# Mutating a nanobody against a bacterial heavy-metal-associated domain

The target is a bacterial heavy-metal-associated domain-containing protein.

Target sequence: MLVPKSMCREGDMVKKLELNIEGMSCPHCVQAVRSTLEGLPGVESVLVELSDKKATLDVDDDFDVALAVTAVEETGFSVV

Starting nanobody, numbered sequentially along the chain: QVQLVESGGGLVQAGGSLRLSCAASGFTFEIVAMHWYRQAPGKEREWVAAISARGGRTHYADSVKGRFTISRDNAKNTVYLQMNSLKPEDTAVYYCNVLVEISPGRYSHYWGQGTQVTVSS

Computed backbone of the complex, before any changes:
């Protein structure tokens, strides 16, 4: 008996990743963080919330979290 | 206890090859991405390469693209860096690195002790 190649449906492989980000103080900061995170391979969506100092990403199950942390740090902010 | 132990460094002539290994323990290796960094004398530590948890994605710094290949063996908890066409500019201490979630939303980098690579002209 062979297992079908497409056992999983799309959407079931998406995971939530939350990053706490210090240093975001304005709407331009939010856009910078959002843009850099949206460009990473494996990111499906990004929500950046200034009031909560948080980015929430929908990512695939093989996503490299260290790339996201590094990308945020390169924009000038800290992941805490 | 997270531990990363690099090996495989040494002295090699320009144009030569080396294969670095990083043995990992103290965390669930197969669910985290692994990275290589290097630090040349008098310079800032720089990122070199990355490999996703399952090995489906690899990324390289422009300075090494086409010459270095990162790979992993999840059964052996080991990540590798195959370095070909080495140049004197590749001389550095090479570190493997893992980012581990220490509490919800909080991440910490862990580093090995490094392995010296020296490329003579």

All structures and effects described here are computed predictions, not measurements.

## Step 1: p.Arg57Tyr + p.Gly105Asp + p.Tyr107Gly

Is this variant predicted to bind more or less avidly than the reference, which for now is the starting design?

Far less avidly, and it cannot be placed reliably on the target. In the reference, the binder's CDR2 Arg57 forms a salt bridge with target Asp60, and its CDR3 Tyr107 packs against target Val65. The mutations remove that charge and that ring, and put an acid near target Glu18. Any of these could contribute. The starting design stays.

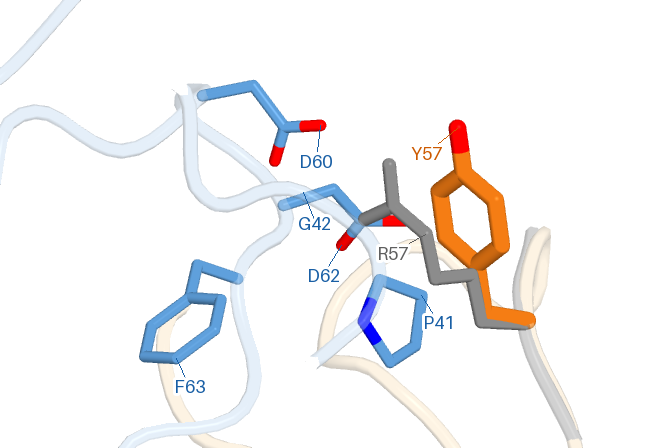
p.Arg57Tyr overlaid on the earlier pose near target Pro41, Asp60 and Asp62, with the old side chain gray, the new one orange and target residues blue. Here and below, any dashes link polar atoms that lie close in one sampled model; the text follows the consensus of the predictions, so the two can differ.

## Step 2: p.Ala33His + p.Gly55Arg + p.Pro104Lys

What do these mutations do to predicted binding?

It becomes stronger. In CDR1, the binder's Ala33 touches only target Asp64, whereas histidine also rests on Asp62 and Phe63 and hydrogen-bonds to the Phe63 backbone. In CDR2, Arg55 replaces a glycine that hardly meets the target and forms salt bridges with its Asp60, Asp61 and Asp62. In CDR3, Lys104 pairs with target Glu18, and neighboring Gly105 gains a backbone hydrogen bond to target Asn20.

Positive charge plausibly suits this acidic surface, though the credit cannot be divided. All three mutations enter the reference.

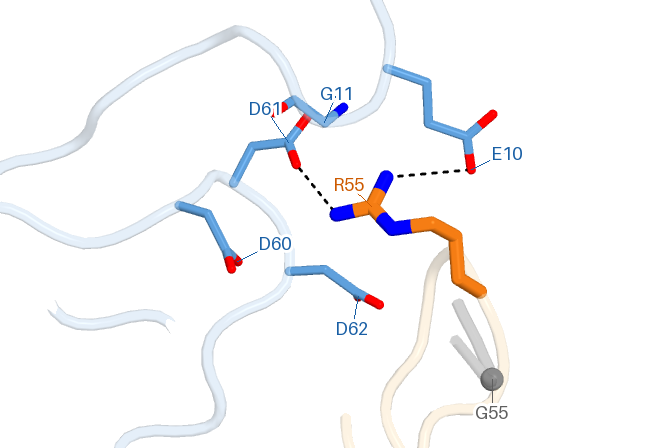
p.Gly55Arg beside target Asp60, Asp61 and Asp62.

## Step 3: p.His33Tyr + p.His35Asp + p.Gly56Lys

Is this variant a predicted gain or loss for binding?

Seemingly a large loss, with no dependable binding position. The binder's His35 hydrogen-bonds to target Asp64 in the reference, so an aspartate here would set acid against acid. Tyrosine may also be too long for the space His33 fills, and the part played by Lys56 is unknown. None is kept.

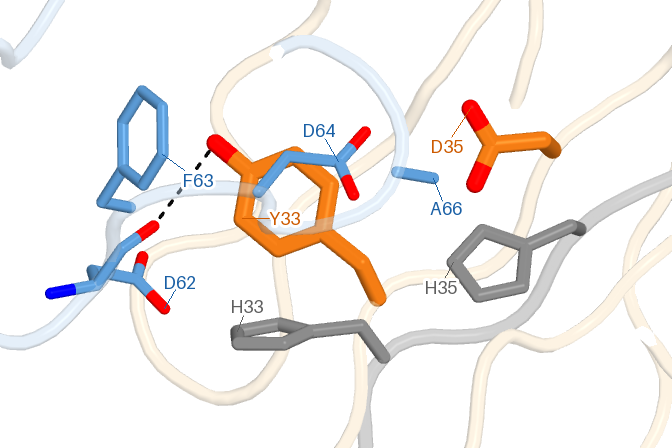
p.His33Tyr and p.His35Asp with target Asp62, Phe63, Asp64 and Ala66.

## Step 4: p.Gly56Asn

Could this mutation cost the binder some of its modelled grip?

Yes, the predicted grip loosens greatly. Both glycine and asparagine at this CDR2 position only graze target Asp62, so local contacts do not explain it, although the binder's distant Gly105 loses its backbone pairing with target Asn20. Perhaps the loop needs a backbone shape that glycine adopts most easily. Gly56 stays.

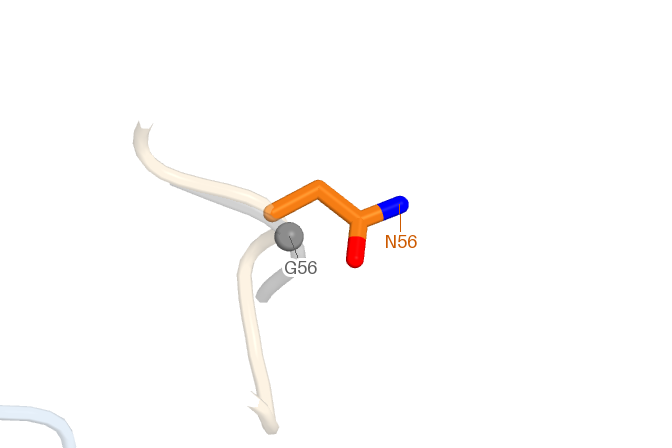
p.Gly56Asn, with no target residue near enough to be drawn.

## Step 5: p.His33Lys + p.Ser52Asn + p.Arg55Asn

A colleague expects this variant to bind more poorly than the reference. Do the predictions agree?

Yes, by a wide margin, and its placement is uncertain. The binder gives up the His33 ring against target Phe63, the Ser52 hydroxyl that bonds to target Asp62, and the Arg55 charge facing three aspartates. Lysine at 33 evidently does not make up for them. The reference stands.

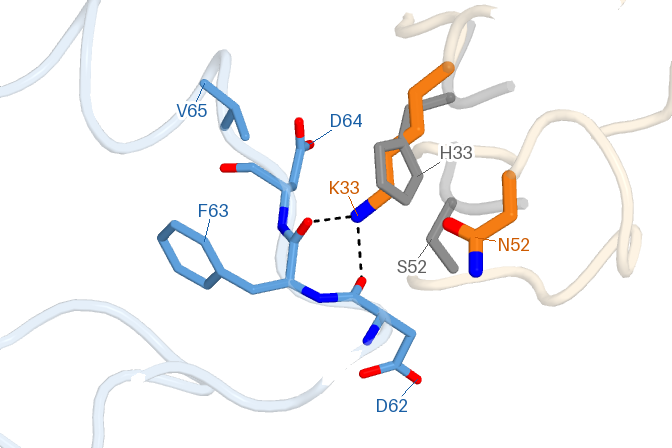
p.His33Lys and p.Ser52Asn near target Asp62, Phe63, Asp64 and Val65.

## Step 6: p.His33Gly

Does this change make the nanobody a weaker binder in the model?

Yes, a much weaker one. Glycine just brushes target Asp64, losing the histidine's packing and its hydrogen bond to the target's Phe63 backbone. Across the interface, the binder's Tyr107 loses its bond to the target's Glu18 backbone. Since this is a lone mutation, it shows that the side chain at 33 matters, perhaps by steadying the whole pose. His33 is retained.

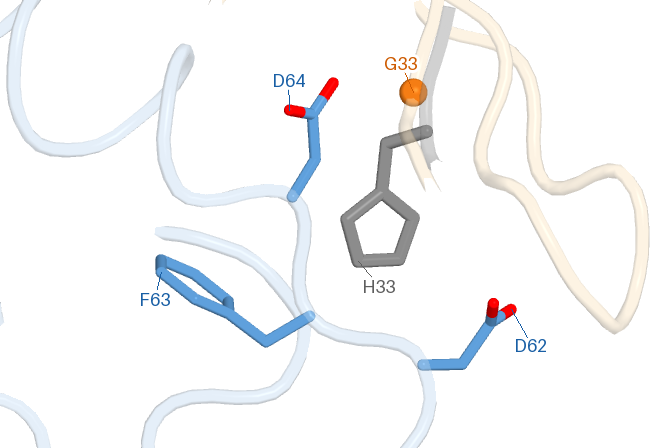
p.His33Gly facing target Asp62, Phe63 and Asp64.

## Step 7: p.Ser52Leu + p.Arg57Asn + p.Tyr107Trp

Should this variant bind more or less avidly than the reference?

Far less avidly, by prediction, and no convincing complex emerges. Leucine cannot reproduce the hydrogen bond from the binder's Ser52 to target Asp62, nor asparagine the salt bridge from Arg57 to target Asp60. Tyr107 lies against target Leu17, Leu19 and Val65, where tryptophan might be too bulky. All three are dropped.

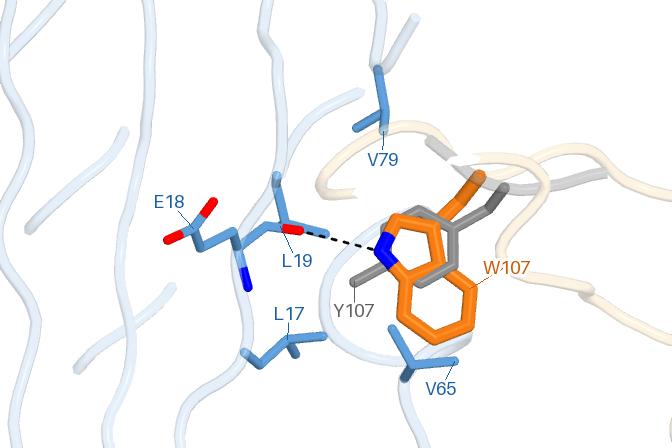
p.Tyr107Trp among target Leu17, Glu18, Leu19, Val65 and Val79.

## Step 8: p.Arg55Tyr + p.Gly105Val + p.Arg106Leu

What consequence do these mutations have for computed binding?

It becomes much weaker, and the model finds no trustworthy pose. Tyrosine lacks the charge with which the binder's Arg55 engages the target's aspartates. A branched valine may obstruct the close backbone approach of Gly105 to target Asn20, while Leu106 replaces an arginine resting on target Val80. The reference is unchanged.

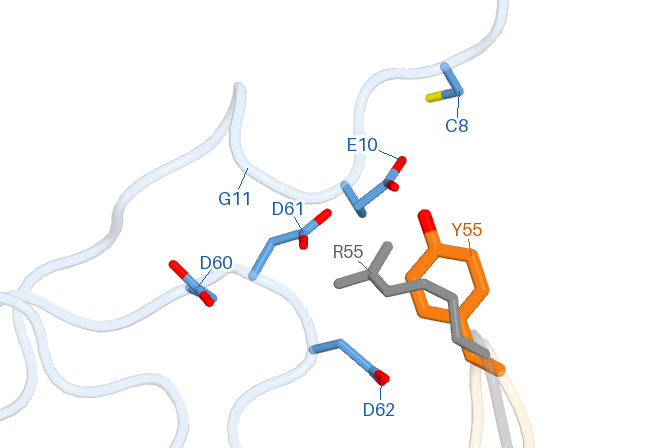
p.Arg55Tyr near target Glu10, Asp60, Asp61 and Asp62.

## Step 9: p.Leu99Ile + p.Gly105Trp + p.Tyr107Arg

Would you call this variant a gain or a loss for predicted binding?

Seemingly a heavy loss, with the binder's position unresolved. All three mutations lie in CDR3. Isoleucine preserves the hydrophobic character that the binder's Leu99 offers target Val65, Ala66 and Val69. The likelier culprits are tryptophan crowding target Asn20 and arginine bringing charge to the greasy patch under Tyr107. None carries forward.

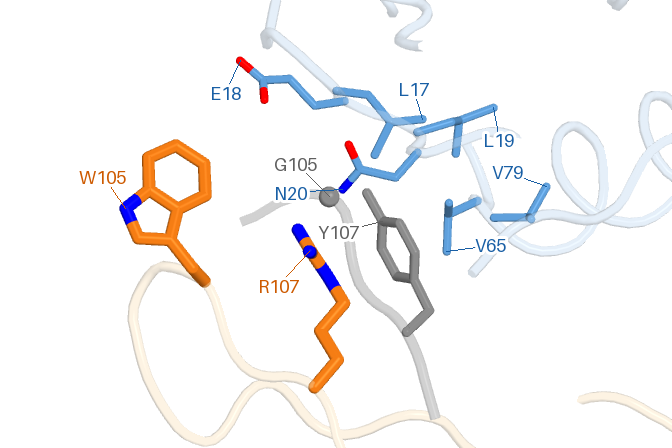
p.Tyr107Arg and p.Gly105Trp overlaid on the earlier pose near target Leu17, Leu19, Asn20 and Val65.

## Step 10: p.Arg54Lys

Could this substitution loosen the binder's modelled grip?

No, the predicted grip tightens. Like arginine, lysine at this CDR2 position packs against target Asp61 and Asp62, forms a salt bridge with Asp61 and hydrogen-bonds to Asp62 through its backbone. The unchanged contacts do not explain the gain, though the slimmer side chain may fit more easily. Lys54 joins the reference.

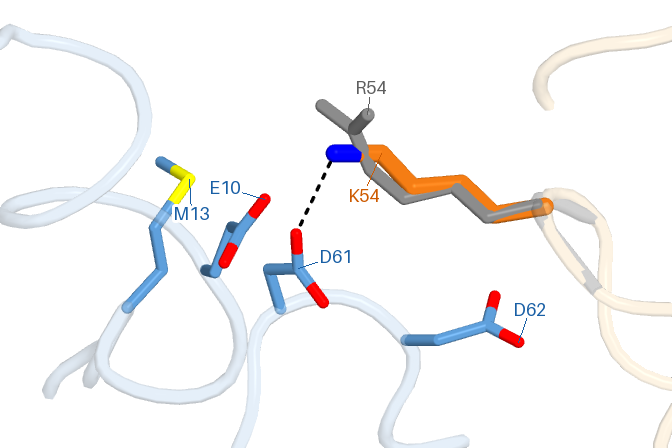
p.Arg54Lys with target Glu10, Met13, Asp61 and Asp62.

## Step 11: p.Ser52Asn + p.Ala53Tyr + p.Arg55His

Is it true that this variant is predicted to bind more poorly than the reference?

Yes, far more poorly. The binder's His55 still touches target Asp62 but makes none of arginine's three salt bridges. Tyr53 loses alanine's backbone hydrogen bond to that aspartate, and Asn52 bonds to the aspartate's backbone where serine reaches its side chain. Lost charge is a plausible cause, but is not isolated. The reference holds.

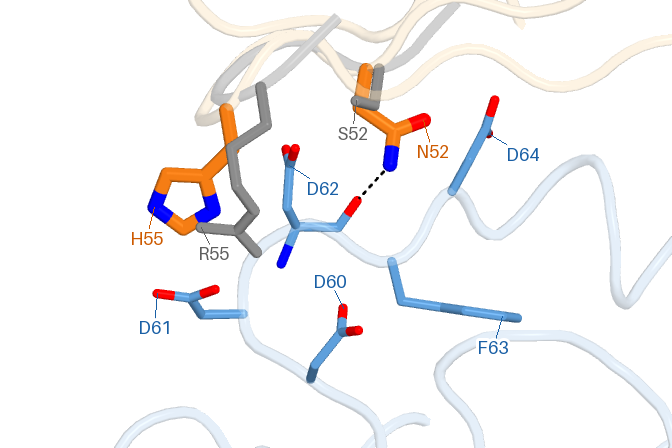
p.Arg55His and p.Ser52Asn along target Asp60 to Asp64.

## Step 12: p.His35Gly + p.Lys54Arg + p.Tyr107Arg

Do these changes make for a weaker binder in the prediction?

Yes, far weaker, with no credible docking arrangement. Arginine at binder position 54 is compatible with a well-defined complex in earlier references, so suspicion falls mainly on the other two. Glycine removes the His35 hydrogen bond to target Asp64, and Arg107 again puts charge against hydrophobic target residues. The variant is set aside.

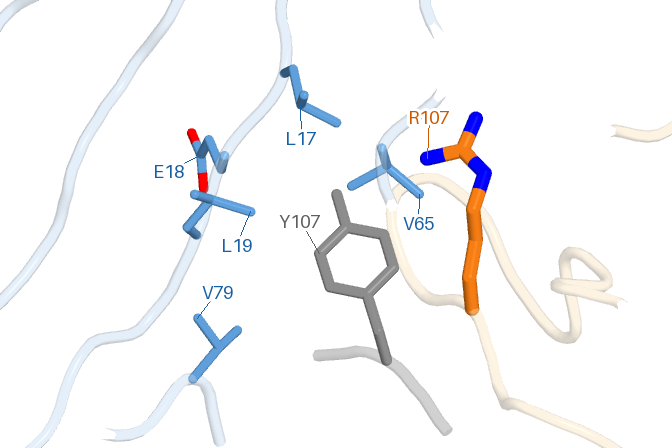
p.Tyr107Arg overlaid on the earlier pose beside target Leu17, Leu19, Val65 and Val79.

## Step 13: p.His33Ala + p.Arg55Gly + p.Tyr107Phe

Is more or less avid binding expected of this variant than of the reference?

Less avid binding is predicted. Two mutations restore starting residues: the binder's Ala33 touches only target Asp64, and Gly55 forms no salt bridges. Phe107 still packs on target Leu19 and Val65 but loses Leu17 and, lacking a hydroxyl, the bond to the Glu18 backbone. The binder's Gly56 regains a backbone bond to target Asp62, apparently too little to compensate. The reference remains.

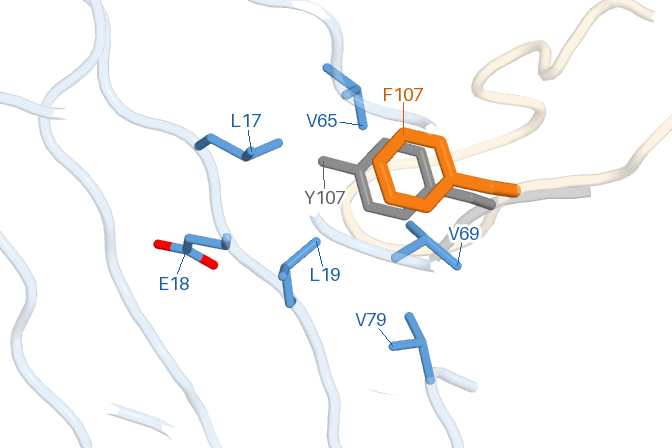
p.Tyr107Phe among target Leu17, Glu18, Leu19, Val65 and Val69.

## Step 14: p.His33Gly

What does this mutation do to predicted binding now that the binder carries Lys54?

Binding becomes much weaker in the model, as in step 6. Glycine again forfeits the contacts with target Asp62 and Phe63, and the binder's Lys104 and Tyr107 again each lose a contact with target Glu18. The repeat supports the idea that His33 helps seat CDR3 as well, and histidine stays.

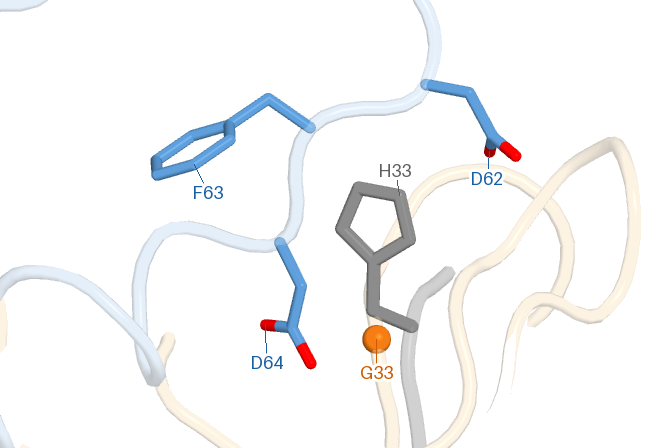
p.His33Gly next to target Asp62, Phe63 and Asp64.

## Step 15: p.Ser52Asn + p.Arg55Ser + p.Leu99Phe

Does this variant come out as a gain or a loss for computed binding?

Seemingly a loss. The binder's Asn52 and Ser55 both hydrogen-bond to target Asp62, and Phe99 reaches target Val69, which leucine misses in the current reference. However, the Arg55 salt bridges vanish, as does the backbone bond from Ala53 to target Asp62. Neutral hydrogen bonds may be a poor substitute for charge here. None is adopted.

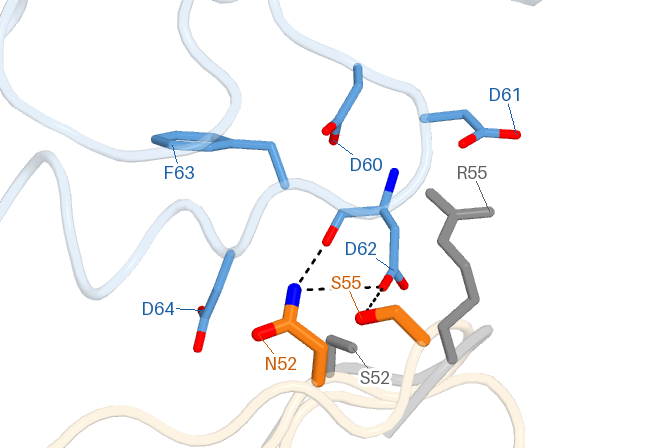
p.Arg55Ser and p.Ser52Asn beside target Asp60 to Asp64.

## Step 16: p.His33Ala + p.Ala53Asp + p.Arg57Ile

Might these mutations cost the binder some of its predicted hold?

Yes, a great deal, leaving its location on the target in doubt. Besides losing the His33 ring, the binder gains an acid next to target Asp62 and gives up Arg57, which here forms salt bridges with target Asp60 and Asp62. Both charge changes probably work against this acidic loop. The reference is kept.

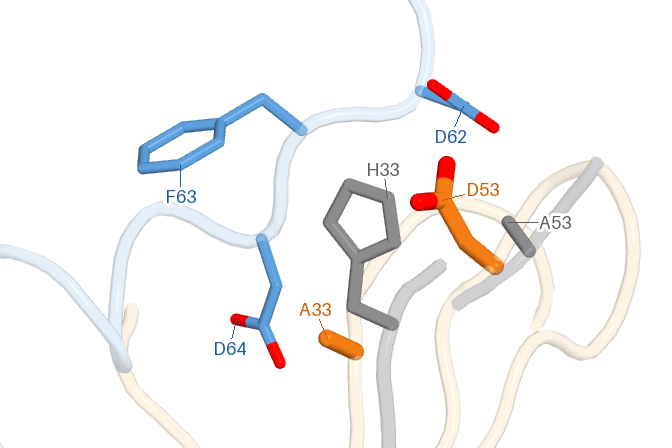
p.His33Ala and p.Ala53Asp near target Asp62, Phe63 and Asp64.

## Step 17: p.His59Thr

A colleague suspects that this variant binds more poorly than the reference. Does the model bear that out?

Yes, it predicts far poorer binding. The binder's His59, in CDR2, packs against target Pro41 and Leu67, which the shorter threonine scarcely reaches. The binder's Trp47 also loses its packing on target Thr70, and Gly105 a hydrogen bond to target Asn20. The ring may help brace the binder's orientation, and His59 stays.

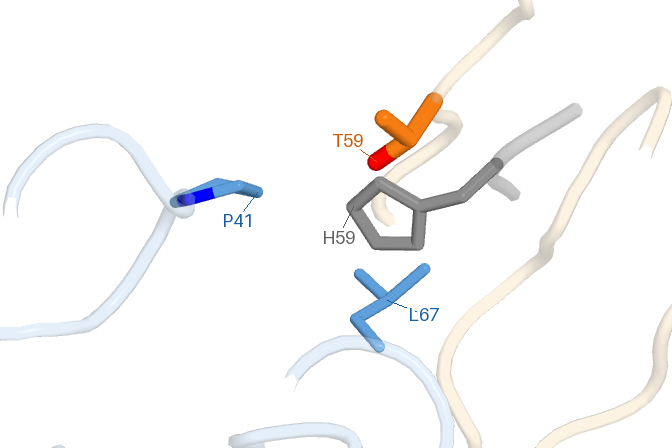
p.His59Thr opposite target Pro41 and Leu67.

## Step 18: p.Gly105Thr

Does this change weaken the binder, according to the prediction?

Yes, it is a weaker binder in the model. Threonine hydrogen-bonds to target Asn20 through its side chain, but glycine's backbone bonds to that residue disappear. The binder's Lys104 and Tyr107 also each lose a contact with target Glu18. A side chain here probably holds CDR3 away from the target's strand, in keeping with the aspartate, valine and tryptophan combinations. Gly105 remains.

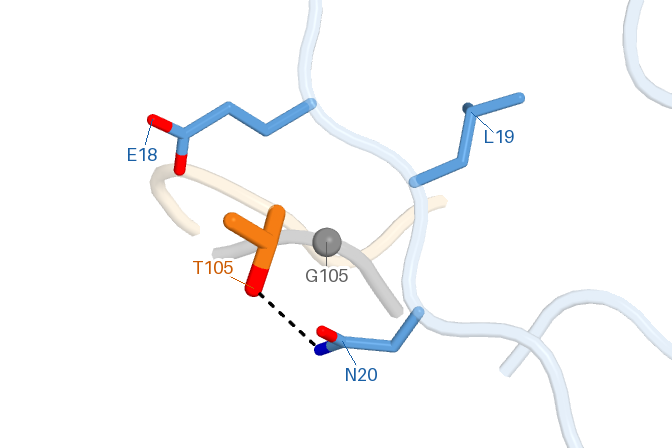
p.Gly105Thr alongside target Glu18, Leu19 and Asn20.

## Step 19: p.Ile31Asp + p.Ala53Phe + p.Leu99Val

Is this variant predicted to bind more or less avidly than the reference?

More avidly. Binder position 31, in CDR1, makes no lasting target contact before or after. Phe53 keeps the backbone bond to target Asp62 and adds packing against it. Val99 touches target Val69 as well as Val65 and Ala66, while the binder's Tyr107 gains target Val69 and Val79, and its His109 bonds to target Glu73.

The smaller valine may let CDR3 settle closer, though no mutation is isolated. The gain comes despite the binder's His33 losing its bond to the target's Phe63 backbone and His35 its packing on target Asp64. All three carry forward.

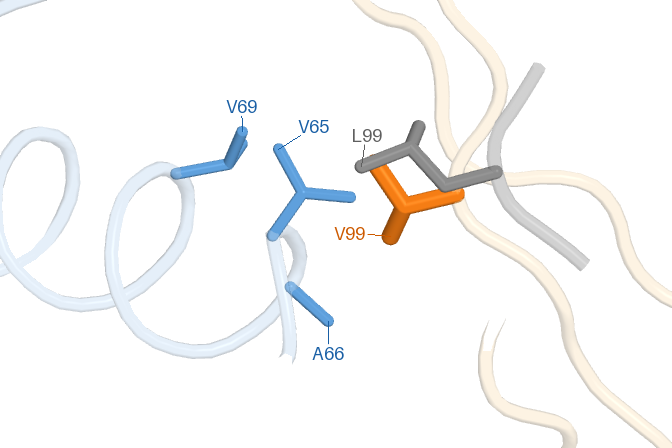
p.Leu99Val against target Val65, Ala66 and Val69.

## The final design

The best design is p.Ile31Asp + p.Ala33His + p.Ala53Phe + p.Arg54Lys + p.Gly55Arg + p.Leu99Val + p.Pro104Lys. It is predicted to bind far better than the start, and its interface is modelled with confidence.

Final sequence: QVQLVESGGGLVQAGGSLRLSCAASGFTFEDVHMHWYRQAPGKEREWVAAISFKRGRTHYADSVKGRFTISRDNAKNTVYLQMNSLKPEDTAVYYCNVVVEISKGRYSHYWGQGTQVTVSS

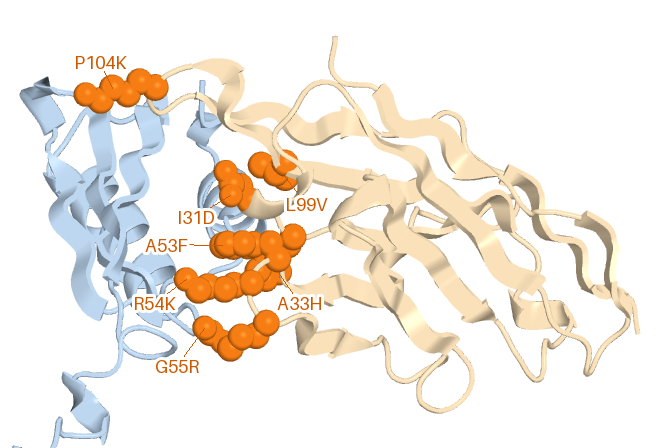
The whole final complex, with the target pale blue, the binder pale orange and side chains that differ from the start as orange spheres.

## What this target wants from a binder

At the target's acidic loop, Asp60 to Asp64, the predictions favor positive charge and hydrogen-bond donors: the binder's Lys54 and Arg55 for salt bridges, Ser52 and the Phe53 backbone for target Asp62, and His33 and His35 around target Phe63 and Asp64.

On the target's hydrophobic patch of Leu17, Leu19, Val65, Ala66, Val69 and Val79, they favor a compact Val99 and an aromatic Tyr107 in the binder. At the edges, binder Gly105 pairs backbones with target Asn20, Arg106 holds target Val80, and His109 meets target Glu73.

The predictions argue against adding side chains at binder Gly56 or Gly105 and against shrinking His33 or His59, each tested alone. Less certainly, since the evidence comes from combined mutations, they disfavor acids facing the target's aspartates, removing the charge of binder Arg55 or Arg57, and replacing Tyr107.